# Side-chain replacements in a minibinder against UPF0102 protein EI427_09145

The target is UPF0102 protein EI427_09145 from *Flammeovirga*.

Target sequence: MRSINTTAQKRFGTNGENIASKYLIDKGYTLLKRNYKYSYNEIDIICKKDRFLVFVEVKTRSSNDFGFPENHVSKKQINNITNAAIHYMETNNNSNYLVRYDIISITYTSNTIDIKHIEDAFY

Starting binder sequence: SRRRIIFFTAYAIRLILRHDGMPLSQADDLSEEDKQSIYDVLKGHYPDLTYDEFMEIFNEAAEAVKAQ

Structure prediction before any mutation:
């Protein structure tokens, strides 16, 4: 049995992003980038489907930490997401897409992995 | 282009409305601080954008958000 320490925490976060990526692909999204960095901001997943270019935040939790994830994003985070979105679209020629922000919440229980996809998390 | 700026402005308006618990119908009721914050982000990417031009775009974006 592997020790639960910094390595386990890193695998836990990485596994969450892998799970979210597979979920999105299975739902018909095209993955464009993971861990996209601009300035001091990082976007976990950038993907597209239909007319939407979607910026996805992945949240992972155990059932003992909190209930379901919150929709709250700070105003600083709003600015950061907007900055990253503009930068990505200006460098990748995605001018014809509507921009959307989603949250994928992954909750680990003792026996299950629960995925909740909150489309357009700000509406 | 102007269309892109309107699009990003509408996106930022929606994010702020959600954060503040405001309905889409109040898109034009954002604070001056929030409007300035949107402008500052856009100005960084579109350096020729003046605040007067931004306010025209903001009003168009807010009307588009209210129509949803």
């Amino acid at each position: 049995m592997r020790s639960i320490n910094t390595t386990a925490q890193k695998r836990f976060g990485t596994n969450g992003e892998n799970i979210a990526s597979k979920y999105l692909i299975d739902k018909g999204y095209t993955l464009l980038k993971r861990n996209y960095k601009y300035s001091y901001n990082e976007i976990d997943i950038i993907c597209k489907k239909d007319r939407f270019l979607v910026f996805v935040e992945v949240k992972t939790r155990s059932s003992n930490d909190f209930g379901f994830p919150e929709n709250h994003v700070s105003k600083k985070q709003i600015n950061n997401i907007t900055n990253a979105a503009i930068h990505y679209m200006e460098t990748n020629n995605n001018s014809n897409y509507l921009v959307r922000y989603d949250i994928i919440s992954i909750t680990y229980t003792s026996n299950t992995i629960d995925i909740k996809h909150i489309e357009d998390a700000f509406y | 282009s102007r269309r892109r700026i309107i699009f990003f402005t509408a996106y930022a308006i929606r994010l702020i409305l959600r954060h503040d618990g405001m309905p889409l119908s109040q898109a034009d009721d954002l604070s001056e601080e929030d409007k300035q914050s949107i402008y500052d982000v856009l100005k960084g990417h579109y350096p020729d954008l003046t605040y007067d031009e931004f306010m025209e775009i903001f009003n168009e974006a807010a009307e588009a958000v209210k129509a949803q």

All structures and outcomes are computed rather than measured, with each effect inferred from how a predicted interface scores.

## The face of helix 1

Y11L replaces binder Tyr11, which rests against target Ile81 and Val99. The mutant scores above the starting binder and becomes the working design. Leu11 keeps the Val99 contact, while binder Phe8 reaches target Ala85 and binder Leu15 reaches target Ile81 and Tyr101. Although some other contacts lapse, the smaller side chain may let its neighbours settle closer.

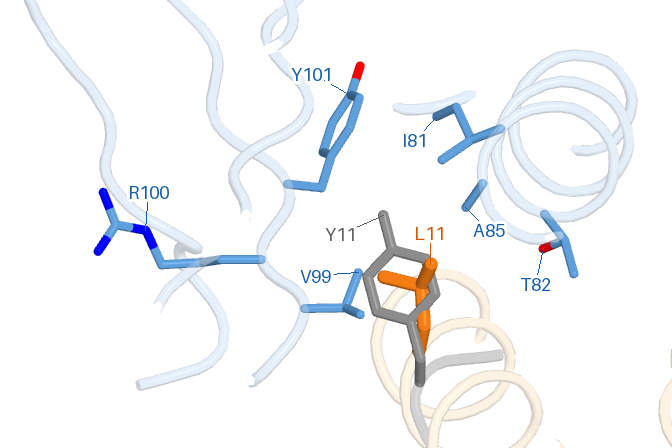
Y11L near target Ile81, Val99 and Tyr101, with the old side chain gray, the new one orange and target residues blue. Dashes in these pictures mark polar contacts in a single prediction; the text follows the consensus of the predictions, so the two can differ.

F7G/F8L/I16L alters Phe7, which grazes target Ser95 and Tyr97; Phe8, which covers target Ala85, Ile86 and Met89; and Ile16, which meets target Ile78. Predicted binding is weaker. Gly7 makes no lasting contact, both leucines retain the old partners, and Leu16 adds target Lys75. Glycine may destabilize the helix, but its effect is not isolated.

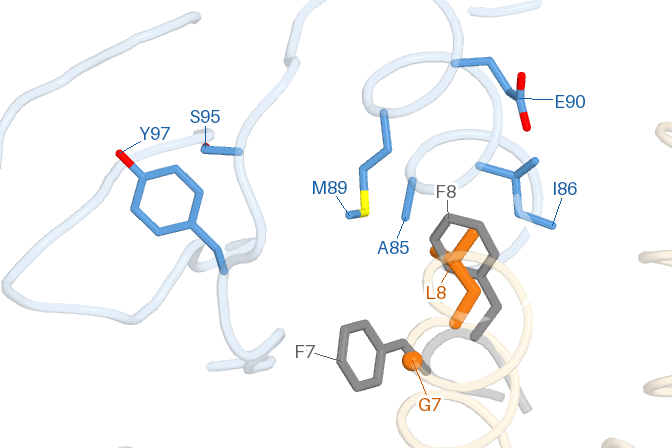
F8L and F7G near target Ala85, Ile86, Met89, Ser95 and Tyr97.

L15F changes a leucine nestled among target Val73, Ile78, Ile81 and Tyr101. The mutant is far inferior by the score and cannot be placed reliably on the target. This hydrophobic site probably lacks room for a rigid ring.

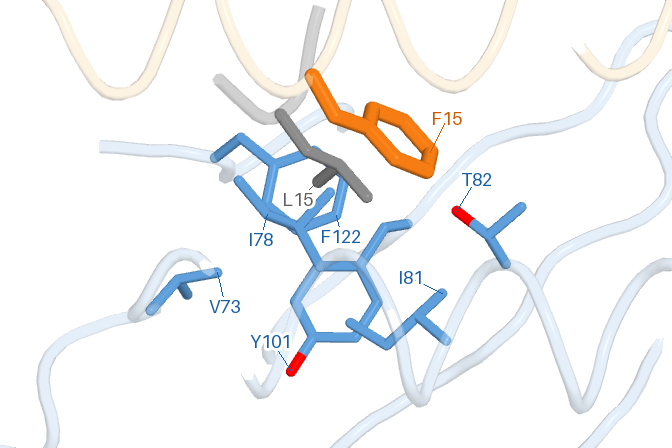
L15F among target Val73, Ile78, Ile81 and Tyr101.

R14K/R18S/S37A changes three polar residues. Arg14 hydrogen-bonds to the target's Val99 backbone and forms a salt bridge with its Asp120, Arg18 bonds to the target's Asn71 backbone, and Ser37, in helix 2, bonds to target Asn79. The combination is predicted to be deleterious. Lys14 keeps the salt bridge and, like Ser18, touches target Phe122, but the Val99, Asn71 and Asn79 bonds disappear. Any of these losses could contribute.

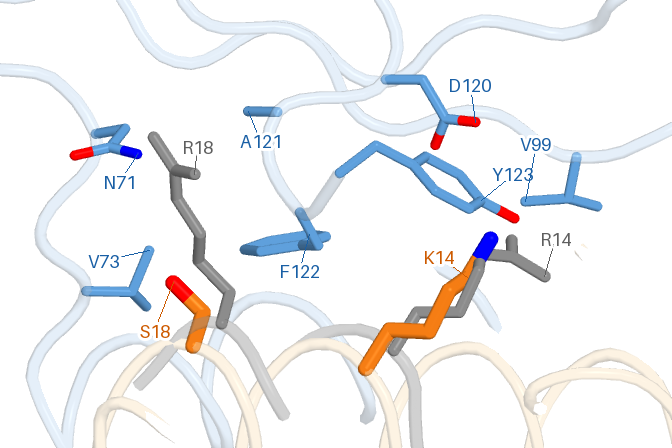
R14K and R18S near target Asn71, Val99, Asp120 and Phe122.

R4I replaces an arginine near the start of helix 1 that forms a salt bridge with target Glu90 and a hydrogen bond with target Asn93. The mutant scores far below the working design, and its pose is uncertain. Isoleucine can make neither interaction, and this sequence apparently offers nothing to compensate.

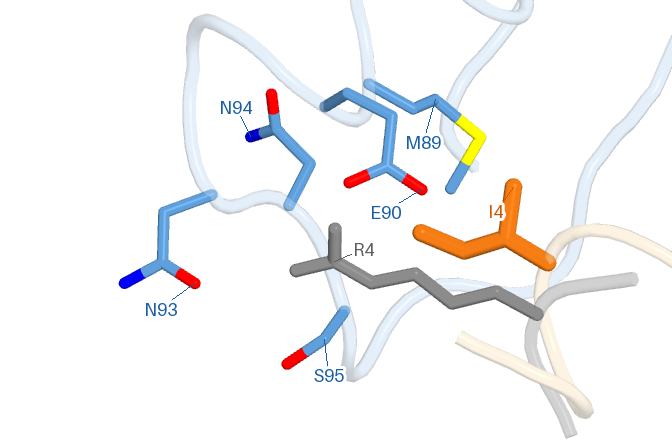
R4I near target Met89, Glu90, Asn93 and Ser95.

R4S/R14L/L15G changes Arg4, paired with target Glu90; Arg14, linked to target Val99 and Asp120; and Leu15, in the hydrophobic site around target Ile78. Predicted binding is much weaker, and no dependable pose emerges. Removing charge pairs and nonpolar packing together plausibly explains this, although no single replacement can be blamed.

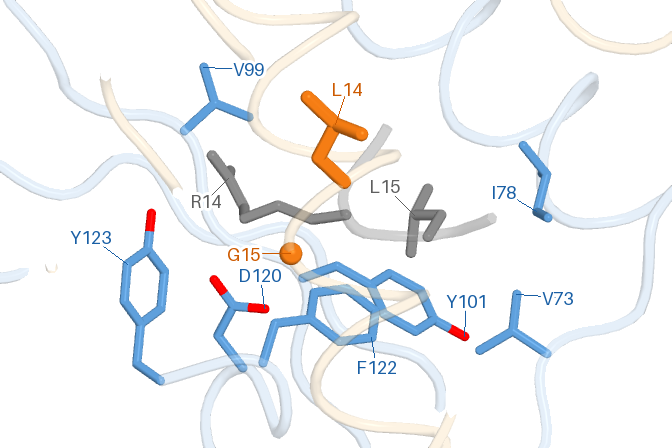
L15G and R14L, laid onto the earlier design's pose, near target Ile78, Val99, Tyr101 and Asp120.

## The connecting loop and helix 2

L24A shortens a loop leucine that has no persistent contact with the target. It is predicted to be neutral and is not carried forward. Ala24 also lacks a partner, suggesting that this position contributes little.

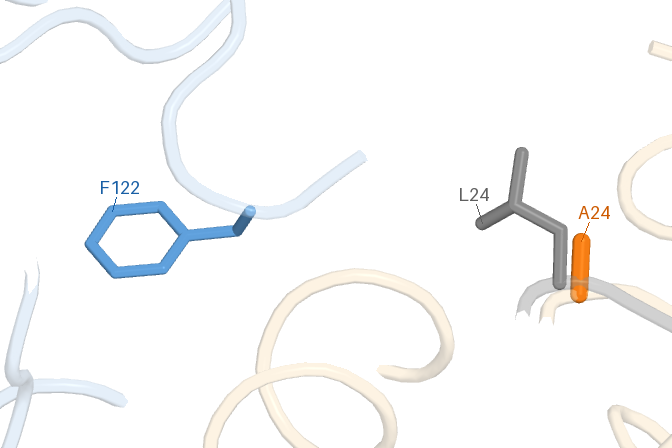
L24A with target Phe122.

V41A trims a helix 2 valine lying against target Asn79, Thr82 and Asn83. The replacement is predicted to be strongly deleterious, leaving the binder's placement unresolved. Alanine may be too small to support helix 2 against this target helix.

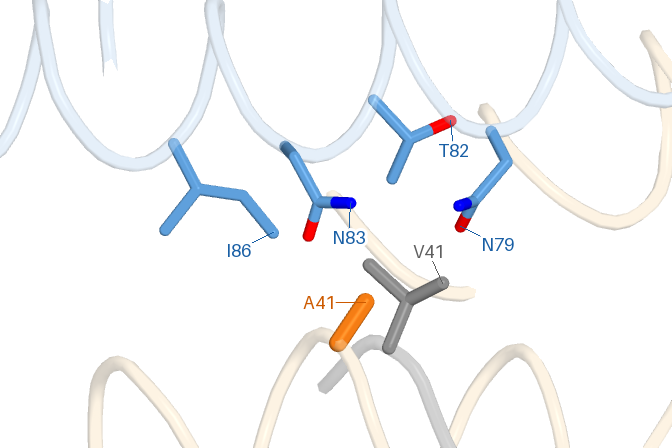
V41A near target Asn79, Thr82, Asn83 and Ile86.

## Helix 1 and the interface edges

H19L replaces a helix 1 histidine that touches target Ser74 and Lys75. The mutant is inferior by the score. Its pose is too uncertain to supply contacts, but this polar edge may suit histidine better than a purely nonpolar side chain.

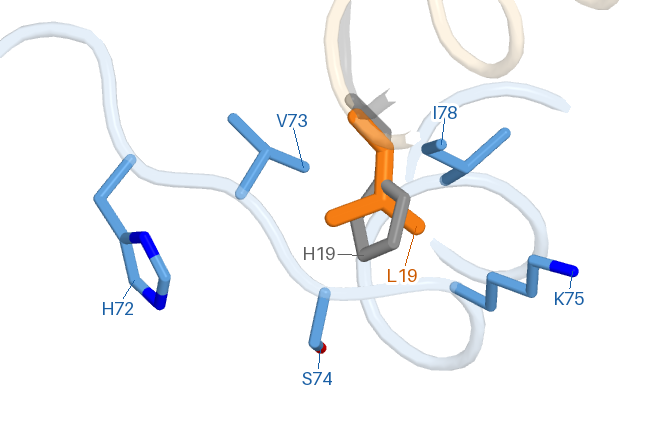
H19L near target Val73, Ser74 and Lys75.

A12Q/L15N/R18W alters Ala12, which brushes target Ile78 and Thr82; Leu15, in its hydrophobic site; and Arg18, bonded to the target's Asn71 backbone. It scores far below the working design and yields no trustworthy pose. Burying polar Asn15 is a likely cost, though the added bulk at binder positions 12 and 18 may also matter.

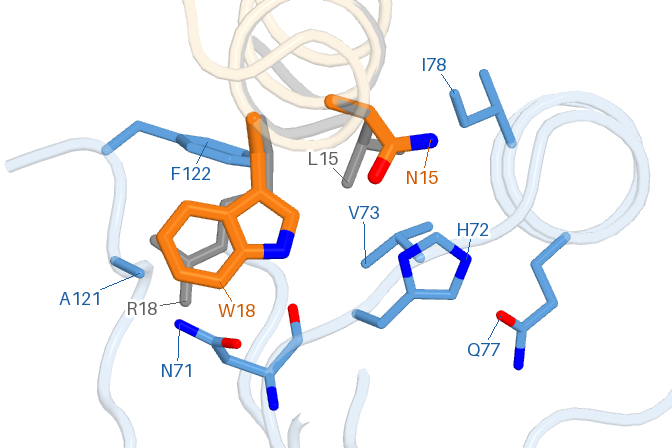
L15N and R18W, laid onto the earlier design's pose, near target Asn71, Val73, Ile78 and Phe122.

F7Q replaces the helix 1 ring that only skims target Ser95 and Tyr97. Predicted binding is stronger, so F7Q joins Y11L in the working design. Gln7 hydrogen-bonds to the target's Tyr97 backbone, and binder Asp20 gains a salt bridge with target Lys75. An amide probably suits this stretch of target backbone better than a loosely engaged ring, and offers a side-chain bond that glycine cannot.

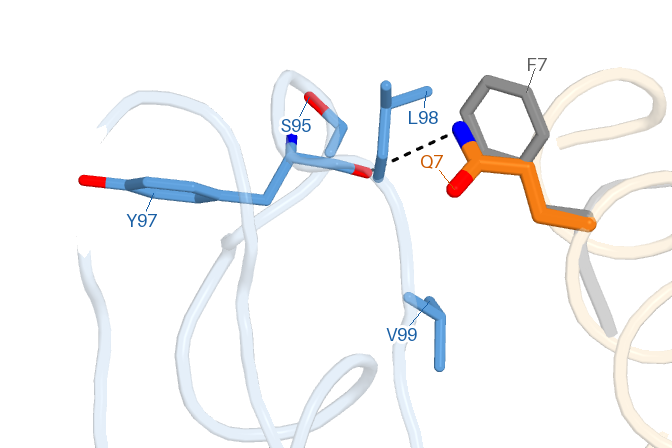
F7Q near target Ser95, Tyr97, Leu98 and Val99.

Y46N changes a tyrosine in the loop after helix 2 that leans on target Ile86 and Glu90 and hydrogen-bonds to the latter. The mutant is far inferior by the score. Asn46 holds no stable contact, and the salt bridge from binder Arg4 to target Glu90 also goes. Asparagine seems too short to replace either the ring's packing or the hydroxyl's bond.

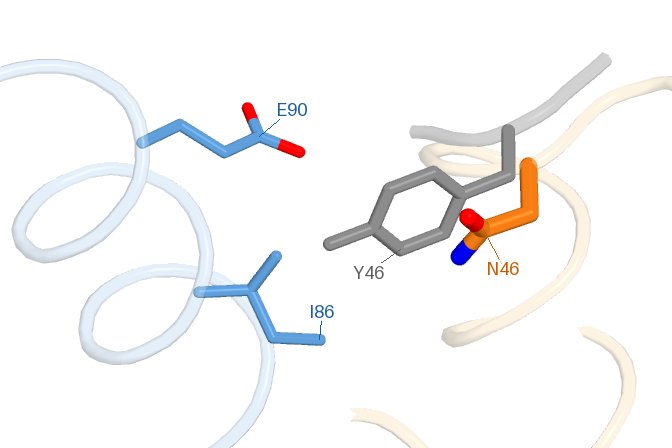
Y46N near target Ile86 and Glu90.

D20Y replaces the aspartate at the end of helix 1 that forms a salt bridge with target Lys75. Predicted binding is much stronger, and the replacement is kept. Tyr20 both lies against and hydrogen-bonds to that lysine, while binder Arg18 now touches target Val73 and binder His19 bonds to its backbone. A ring along the lysine's hydrocarbon stem may be worth more than an exposed charge pair.

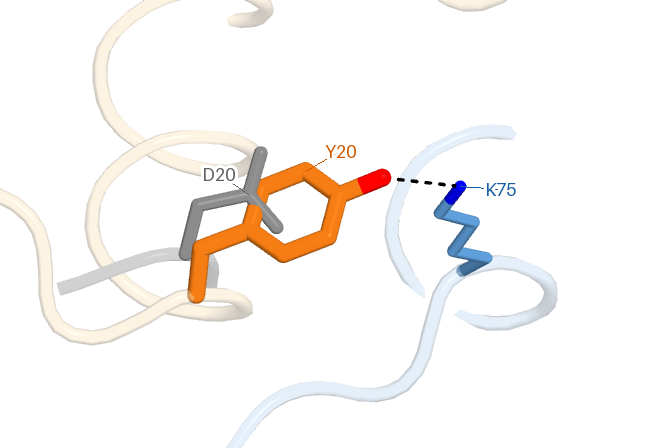
D20Y beside target Lys75.

Y20N exchanges that tyrosine, with its packing and hydrogen bond to target Lys75, for a small amide. The mutant scores below the working design, so Tyr20 stays. Asn20 finds no regular partner, suggesting that polarity without reach or charge is insufficient here.

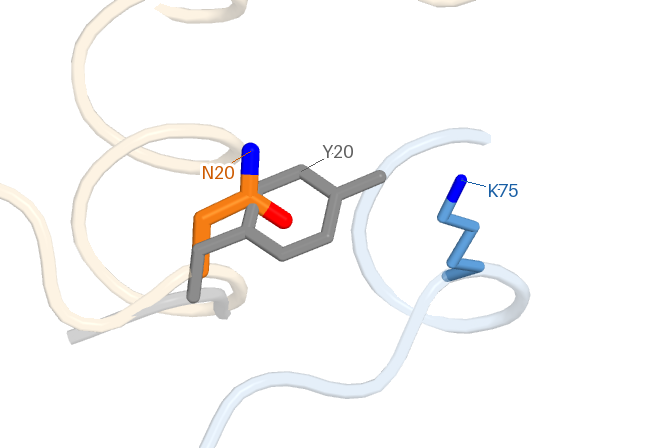
Y20N beside target Lys75.

R4I/F8M/A12M alters successive turns of helix 1. Arg4 pairs with target Glu90, bonds to the target's Met89 backbone and touches its Ser95; Phe8 covers target Ile86 and Met89; and Ala12 just reaches target Ile78 and Thr82. The mutant is superior by the score and becomes the working design. Ile4 lies against target Met89, Glu90 and Ser95, Met8 spans target Thr82, Ala85, Ile86 and Met89, and Met12 meets target Thr82. The backbone of binder Ser1 now bonds to target Glu90. Broader nonpolar packing may offset the arginine loss that is so costly in the earlier sequence, but the intervening F7Q and D20Y could also help, and no single replacement can be credited.

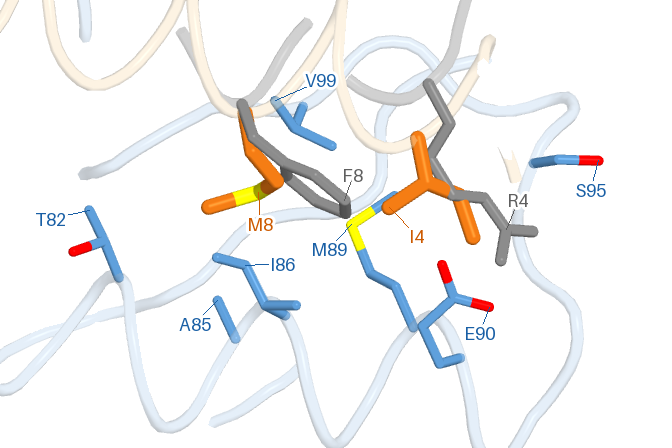
F8M and R4I near target Thr82, Ala85, Ile86, Met89, Glu90 and Ser95.

L24W enlarges the loop leucine, now in faint contact with target Ala121. Predicted binding is essentially unchanged, and Leu24 is retained. Trp24 does rest on that alanine, but the contact is perhaps too peripheral to matter.

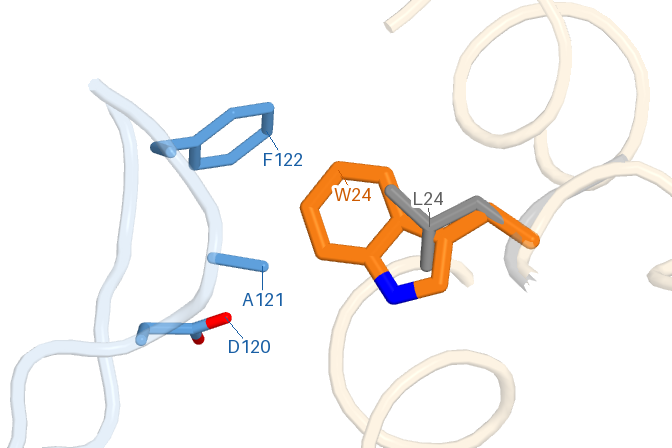
L24W near target Asp120, Ala121 and Phe122.

## The whole interface

The best design carries R4I/F7Q/F8M/Y11L/A12M/D20Y. It scores far above the starting binder, and its interface is predicted with confidence.

Final binder sequence: SRRIIIQMTALMIRLILRHYGMPLSQADDLSEEDKQSIYDVLKGHYPDLTYDEFMEIFNEAAEAVKAQ

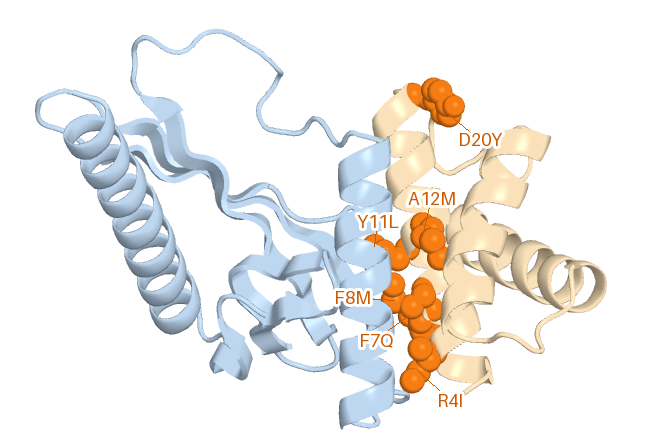
The final complex, with the target pale blue, the binder pale orange and side chains that differ from the start as orange spheres.

The predictions favor an aliphatic core on helix 1: leucine at position 11 against target Val99, and leucine at 15 against target Ile78 and Tyr101. Binder Ile4, Met8 and Met12 are favored as a group along the target helix from Thr82 to Glu90.

Around this core, they favor side chains long enough to reach polar partners. Binder Gln7 and Arg14 both bond to the target's Val99 backbone in the final model, with Arg14 also pairing with target Asp120, and binder His19 bonds to the target's Val73 backbone. Tyrosines at binder positions 20 and 46 combine packing with hydrogen bonds to target Lys75 and Glu90, respectively.

The predictions disfavor phenylalanine at binder position 15, leucine at 19, asparagine at 20 or 46, and isoleucine at 4 without supporting changes. They also disfavor trimming binder Val41 to alanine, although the final model's contacts do not explain its importance. Position 24 appears indifferent to side-chain size.